User: The target is a Robiginitalea secretion system C-terminal sorting domain-containing protein: MKQIYLLLFFMGTFGLAAQQTDAVAGSGEARIRLHPNPATANVVYIESDSAAPKTVRVYDLFGKVVLERRLSGDALAIDLLVPGVYMVRVEQKGRYATKKLVVR

The starting nanobody is: EVQLVESGGGLVQPGGSLRLSCAASGYTVGDYINGWYRQAPGKGREFVAAIFDDGYIEYADSVKGRFTISRDNSKNTVYLQMNSLRAEDTAVYYCAALDIKYLTNIYWGQGTQVTVSS

Backbone model:
């Protein structure tokens, strides 16, 4: 049960009558695979070991979100991204993973 | 506590060189995205260069071939070597660190002034 959230971004805790999330961050959870990378076409694929929907945020090097999508499958359209380097944060089932994306 | 302290700014003639240093504490530079940004008077802050935790490096087009970002993990320090300086490079230069895992915080240094003038 119980999830943490988010009230204070850099704190992320709650006093937790519930539970811990165990397989959190750092463990490579939400084992995300992002390909192709570098991306040279208008679509990349974000694969994981779960069929649950994914919330995807793409950040530029100022930390600004430049693309946000909720995906029920694996394909992310990136036609709006200019060539450059981005950070892609994927949330699925309350877990996060971040991958570098190079767009050419 | 993350802290970033820039140094190495100053007044230099066009065509000259400067080396900026960013001494970091409270984190390991090799684990973060480390970058240099600059802000000229009356303008917004612009990206200059970044080095990623895996060593990938990106430059703004305006500085490619003239500037080199590097890091020394044993000194926990990030550098910006600036060569062939031009008047349009005049700005306050900021070191920044972005936590790649969470992307919720950017840590900024205080800035160091670079002035390119005859």
């Amino acid at each position: 049960m119980k999830q943490i959230y988010l009230l204070l971004f850099f704190m992320g805790t709650f006093g937790l009558a519930a539970q811990q999330t165990d397989a959190v961050a750092g463990s490579g959870e939400a084992r995300i695979r992002l390909h192709p990378n570098p991306a040279t076409a208008n679509v990349v694929y974000i694969e994981s070991d779960s069929a649950a929907p994914k919330t995807v945020r793409v950040y530029d090097l100022f930390g600004k979100v430049v693309l946000e999508r909720r995906l029920s499958g694996d394909a992310l359209a990136i036609d709006l991204l200019v060539p450059g380097v981005y950070m892609v944060r994927v949330e699925q089932k309350g877990r996060y993973a971040t991958k570098k994306l190079v767009v050419r | 506590e993350v802290q970033l302290v820039e140094s190495g700014g100053g007044l230099v003639q066009p065509g000259g060189s400067l080396r900026l240093s960013c001494a970091a504490s409270g984190y390991t530079v090799g684990d973060y995205i480390n970058g240099w940004y600059r802000q000229a008077p009356g303008k917004g802050r612009e990206f200059v260069a970044a080095i990623f935790d895996d060593g990938y490096i990106e430059y703004a087009d305006s500085v490619k071939g003239r500037f080199t970002i590097s890091r020394d993990n044993s000194k926990n320090t990030v550098y910006l070597q600036m060569n062939s300086l031009r008047a349009e490079d005049t700005a306050v230069y900021y070191c920044a660190a972005l936590d790649i895992k969470y992307l919720t915080n950017i840590y900024w240094g205080q800035g160091t002034q670079v002035t390119v003038s005859s």

Where do they meet?

Advisor: The nanobody covers target strand residues including Y59, V85, M87, T98 and K100, plus a loop bearing L61 and F62. Numbering is sequential along each chain, not an antibody scheme. Every structure and outcome here is predicted, not measured.

User: The first candidate changes the binder's I to L at position 33, L to V at position 98 and I to L at position 106. I33 contacts target M87, L98 grazes it, and I106 contacts target F62. Upgrade or downgrade?

Advisor: A predicted downgrade. No reliable pose emerges, so the cause is unclear.

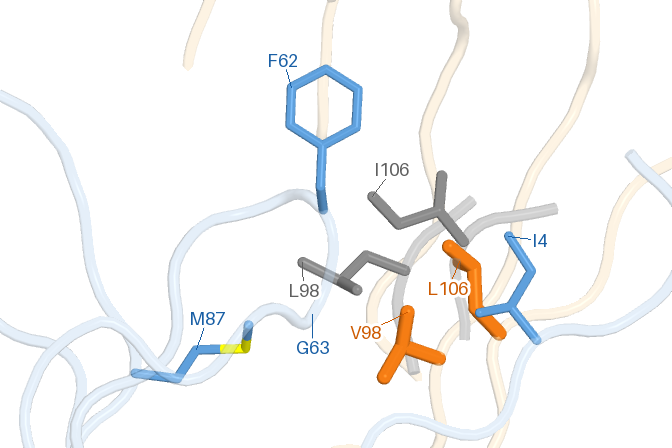
I to L at position 106 and L to V at position 98 near target F62 and M87, with old side chains gray, new ones orange and target residues blue. Throughout, dashed lines are the polar contacts of just the one model drawn; the discussion ignores those that don't recur across predictions.

User: Is complex formation favoured by I to P at position 33, E to P at position 58 and I to V at position 106? The originals touch target M87, V85 and F62, respectively.

Advisor: Strongly disfavoured, in the prediction. The pose is uncertain; prolines may distort the binder's strands.

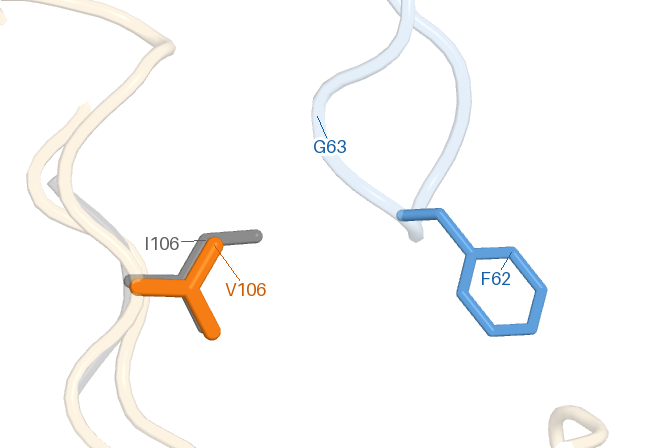
I to V at position 106, overlaid on the earlier pose near target F62 and G63.

User: Try Y to N at position 56 and Y to I at position 102. Y56 lies against target V85, K100 and V102; Y102 brushes target A25 and R89. Stronger, weaker or unchanged?

Advisor: Much weaker, as modelled, with no dependable pose. Losing Y56's broad ring may contribute.

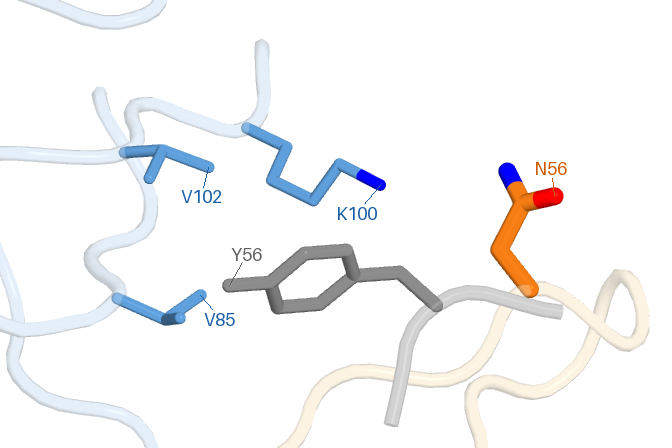
Y to N at position 56 beside target V85, K100 and V102.

User: How does binding shift with D to N at position 54, Y to D at position 56 and L to F at position 103? D54 salt-bridges target K100, Y56 adjoins that lysine, and L103 contacts target Y59, M87 and T98.

Advisor: It is predicted to shift downward. Placement is uncertain, but neutral asparagine cannot keep the salt bridge.

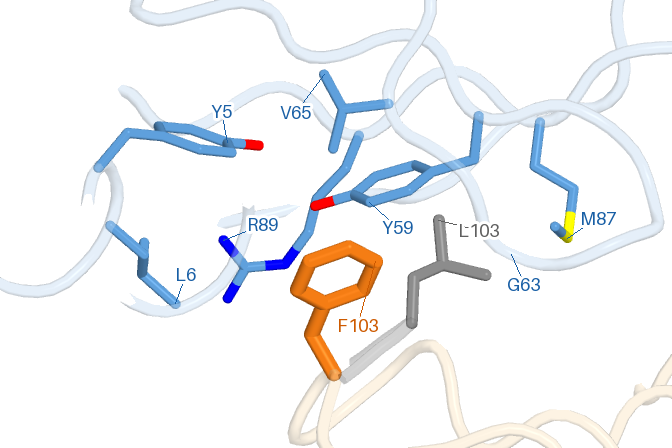
L to F at position 103 near target Y59, M87 and R89.

User: Does Y to N at position 102 with I to Q at position 106 reduce affinity? Y102 skims target A25 and R89; I106 meets target F62.

Advisor: Yes, computed affinity decreases. The binder moves, N102 makes no lasting contact, and Q106 hydrogen-bonds to target F62's backbone. That bond may not repay the lost hydrophobic packing.

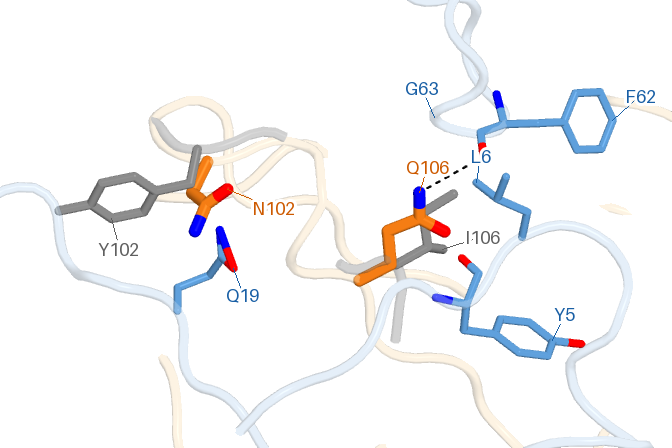
I to Q at position 106 and Y to N at position 102, old binder overlaid on the new pose, with target F62 and G63.

User: Assume E to M at position 58, I to T at position 100 and I to V at position 106, which currently touch target V85, T98 and F62, respectively. Does binding drop?

Advisor: Yes, it is predicted to drop sharply. Without a trustworthy pose, contacts cannot explain why.

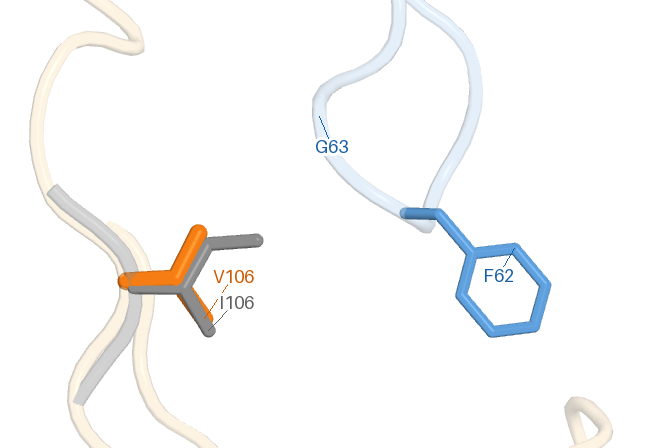
I to V at position 106, overlaid on the earlier pose beside target F62 and G63.

User: Take F to R at position 52, Y to Q at position 102 and I to M at position 106. F52 contacts target L61, V85, M87 and K100; Y102 grazes target R89; I106 meets target F62. Upgrade or downgrade?

Advisor: A large predicted downgrade, with the pose unresolved. Arginine plausibly suits neither the hydrophobic patch nor the neighbouring lysine.

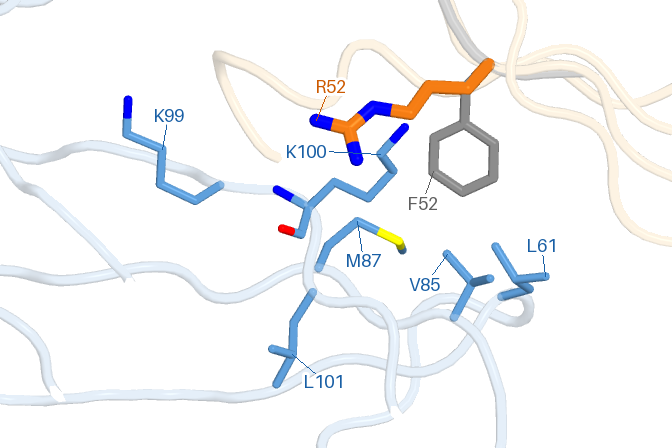
F to R at position 52, overlaid on the earlier pose among target L61, V85, M87 and K100.

User: Is the complex favoured by D to E at position 54, E to Q at position 58 and N to S at position 105? D54 pairs with target K100, E58 touches target V85, and N105 has no steady partner.

Advisor: It is computed to be heavily disfavoured, with no convincing pose. Glutamate's extra length might misalign the salt bridge.

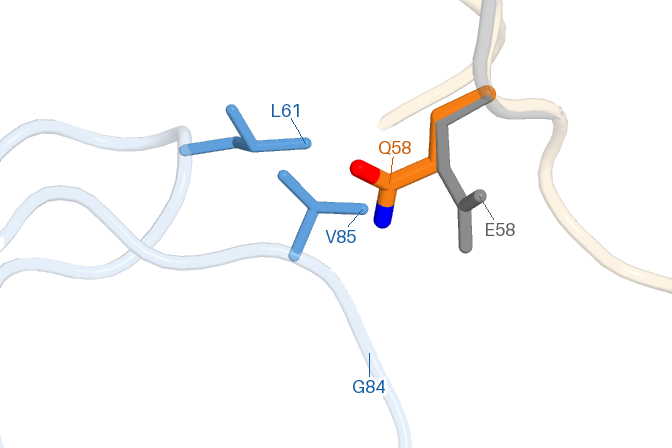
E to Q at position 58, overlaid on the earlier pose near target G84 and V85.

User: Sort this as stronger, weaker or unchanged: Y to P at position 56, L to I at position 98 and L to M at position 103. Y56 covers target V85, K100 and V102; L98 brushes target M87, which L103 also contacts.

Advisor: Far weaker, by prediction. The pose is unreliable; proline removes an aromatic surface and may strain CDR2.

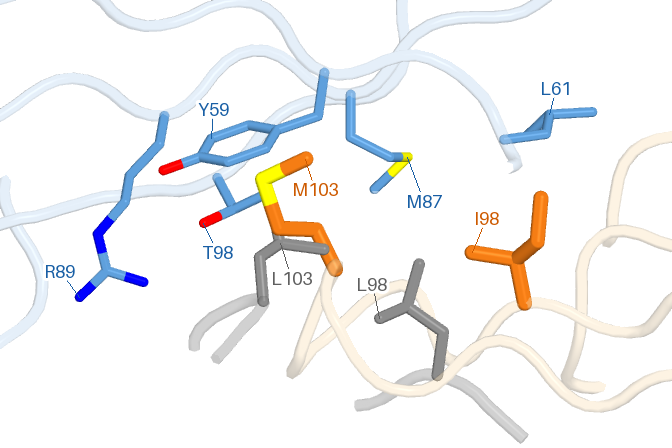
L to M at position 103 and L to I at position 98 near target Y59, L61 and M87.

User: How does binding shift with Y to N at position 102 and I to V at position 106? Y102 skims target A25 and R89; I106 rests on target F62.

Advisor: Predicted binding shifts upward, making this the baseline. The binder repositions: N102 has no steady contact, V106 brushes target F62 and G63, and L98 gains packing against target L61. The earlier N102 candidate differs only by Q106, so valine suits this position better, perhaps because it is small and nonpolar.

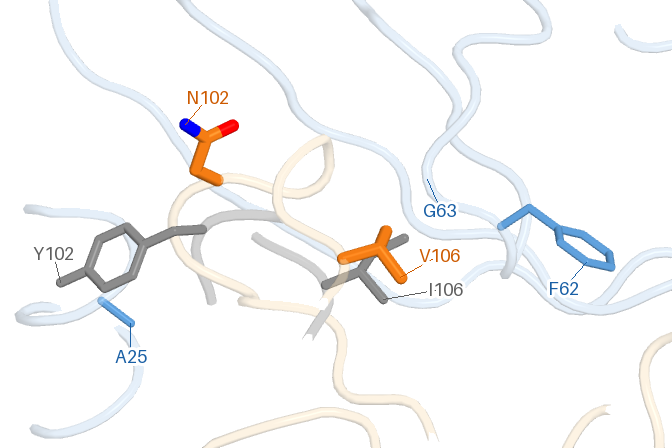
I to V at position 106 and Y to N at position 102, with target A25, F62 and G63.

User: From this baseline, does D to F at position 54 with E to N at position 58 reduce affinity? The originals engage target K100 and V85, respectively.

Advisor: Yes, expected affinity falls steeply. No clear pose appears; losing the salt bridge is a plausible contributor.

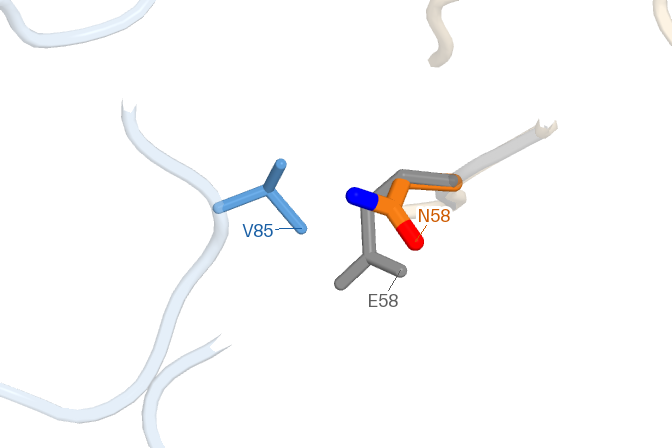
E to N at position 58, overlaid on the earlier pose beside target V85.

User: Assume only E to Y at position 58, where glutamate touches target V85. Does binding drop?

Advisor: No, it is predicted to rise, and the replacement joins the baseline. Y58 lies against target G84 and V85. A flat ring probably covers this uncharged patch better than a carboxylate.

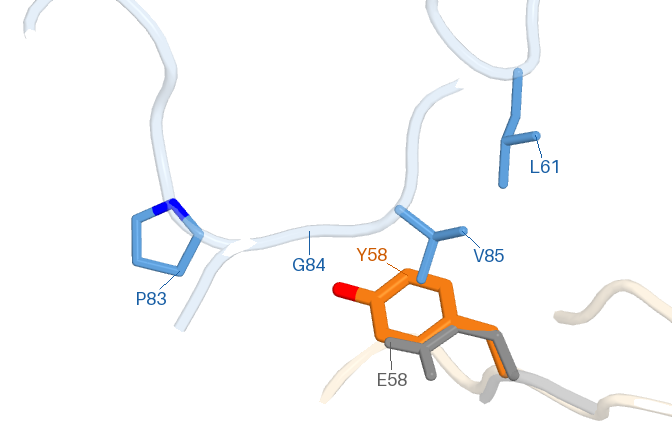
E to Y at position 58 near target G84 and V85.

User: Is I to F at position 33, which contacts target M87, an upgrade or a downgrade?

Advisor: A large modelled downgrade. F33 meets target L61 instead. Binder F52 and L98 lose L61, Y58 trades target G84 for L61, and L98 and L103 gain target M87 and R89, respectively. The bulkier ring seems to displace its neighbours.

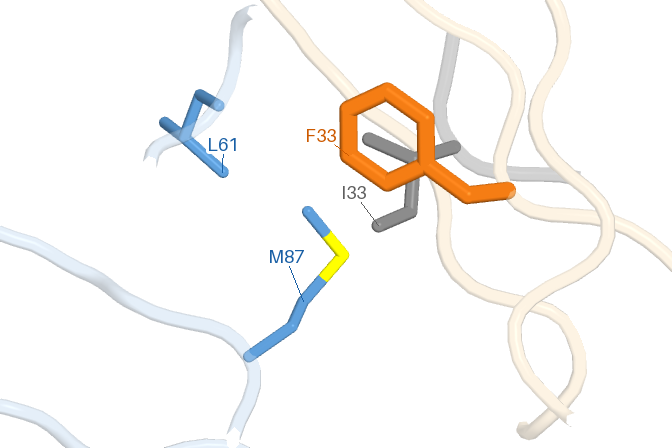
I to F at position 33 beside target L61 and M87.

User: Is the complex favoured by D to G at position 54, Y to F at position 58 and L to S at position 98? D54 pairs with target K100, Y58 covers target G84 and V85, and L98 meets target L61.

Advisor: Predictions strongly disfavour it and leave the pose unsettled. Losing both charge pairing and leucine packing may be responsible.

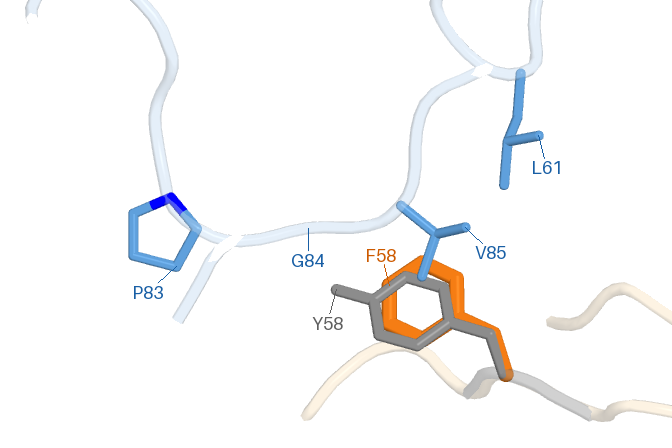
Y to F at position 58, overlaid on the earlier pose near target G84 and V85.

User: Consider K to P at position 101, L to P at position 103 and T to S at position 104. In the baseline, K101's backbone hydrogen-bonds to target R89, L103 contacts target Y59 and M87, and T104 touches Y59. Stronger, weaker or unchanged?

Advisor: Stronger, as computed, so all three enter the baseline. Both prolines keep their predecessors' contacts, while S104 grazes target Y59 and G63. Binder Y58 gains target L61, and I100 gains a backbone hydrogen bond to target T98. The prolines may stiffen CDR3 in a useful shape, though no replacement is isolated.

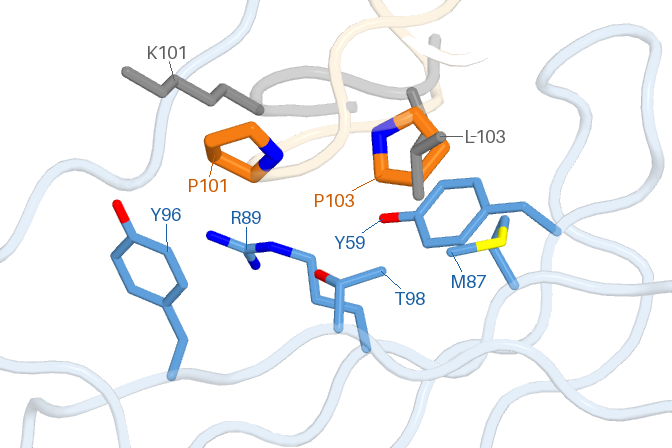
L to P at position 103 and K to P at position 101 near target Y59, M87 and R89.

User: How does binding shift with Y to L at position 58, P to W at position 101 and N to V at position 102? Y58 covers target L61, G84 and V85, P101 bonds to target R89, and N102 brushes target Y59 and R89.

Advisor: Sharply downward, in the prediction. L58 retains only V85, W101 keeps the backbone bond and adds target Y96, and binder V102 lacks lasting contact. Binder Y37, R45 and F52 lose packing against target L61, F62 and M87, respectively. These losses probably outweigh tryptophan's gain.

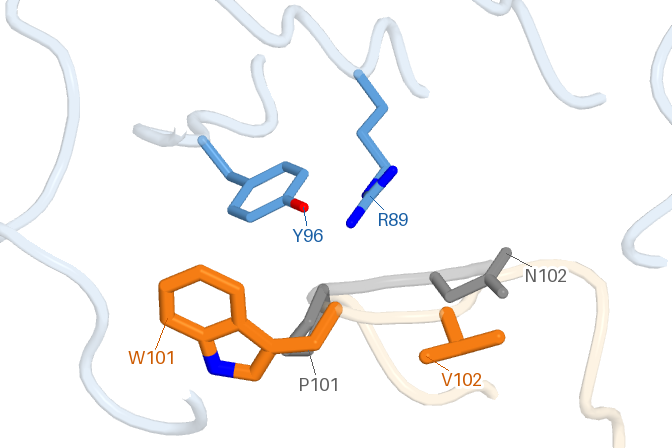
P to W at position 101 and N to V at position 102, old binder overlaid on the new pose, near target R89 and Y96.

User: Which design is best overall?

Advisor: The baseline carrying Y58, P101, N102, P103, S104 and V106 is predicted to bind far better than the start, with a confidently modelled interface: EVQLVESGGGLVQPGGSLRLSCAASGYTVGDYINGWYRQAPGKGREFVAAIFDDGYIYYADSVKGRFTISRDNSKNTVYLQMNSLRAEDTAVYYCAALDIPNPSNVYWGQGTQVTVSS

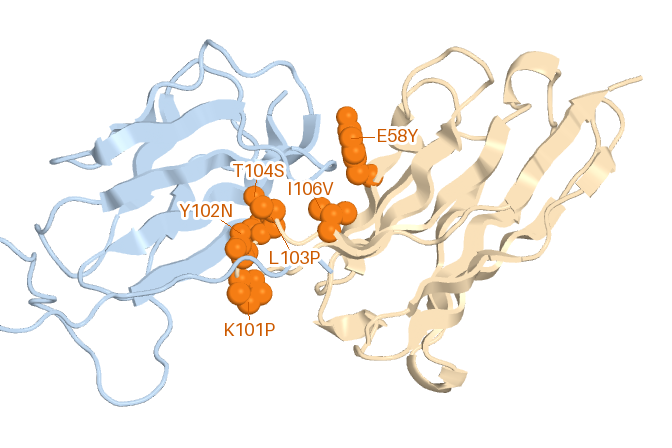
The final complex, target pale blue and binder pale orange, with side chains changed from the start as orange spheres.

User: What does this target want?

Advisor: The predictions favour aromatic cover for its hydrophobic face: binder Y37 and F47 on target L61 and F62, and binder F52, Y56 and Y58 around target V85, with binder D54 pairing with target K100. In CDR3 they favour L98 against target L61, backbone bonds from positions 100 and 101 to target T98 and R89, the P101, P103 and S104 combination, and valine over glutamine at 106.

They disfavour enlarging binder I33 to phenylalanine. Candidates replacing binder F52, D54, Y56 or Y58 also all fare worse, though always alongside other replacements, so individual blame remains uncertain.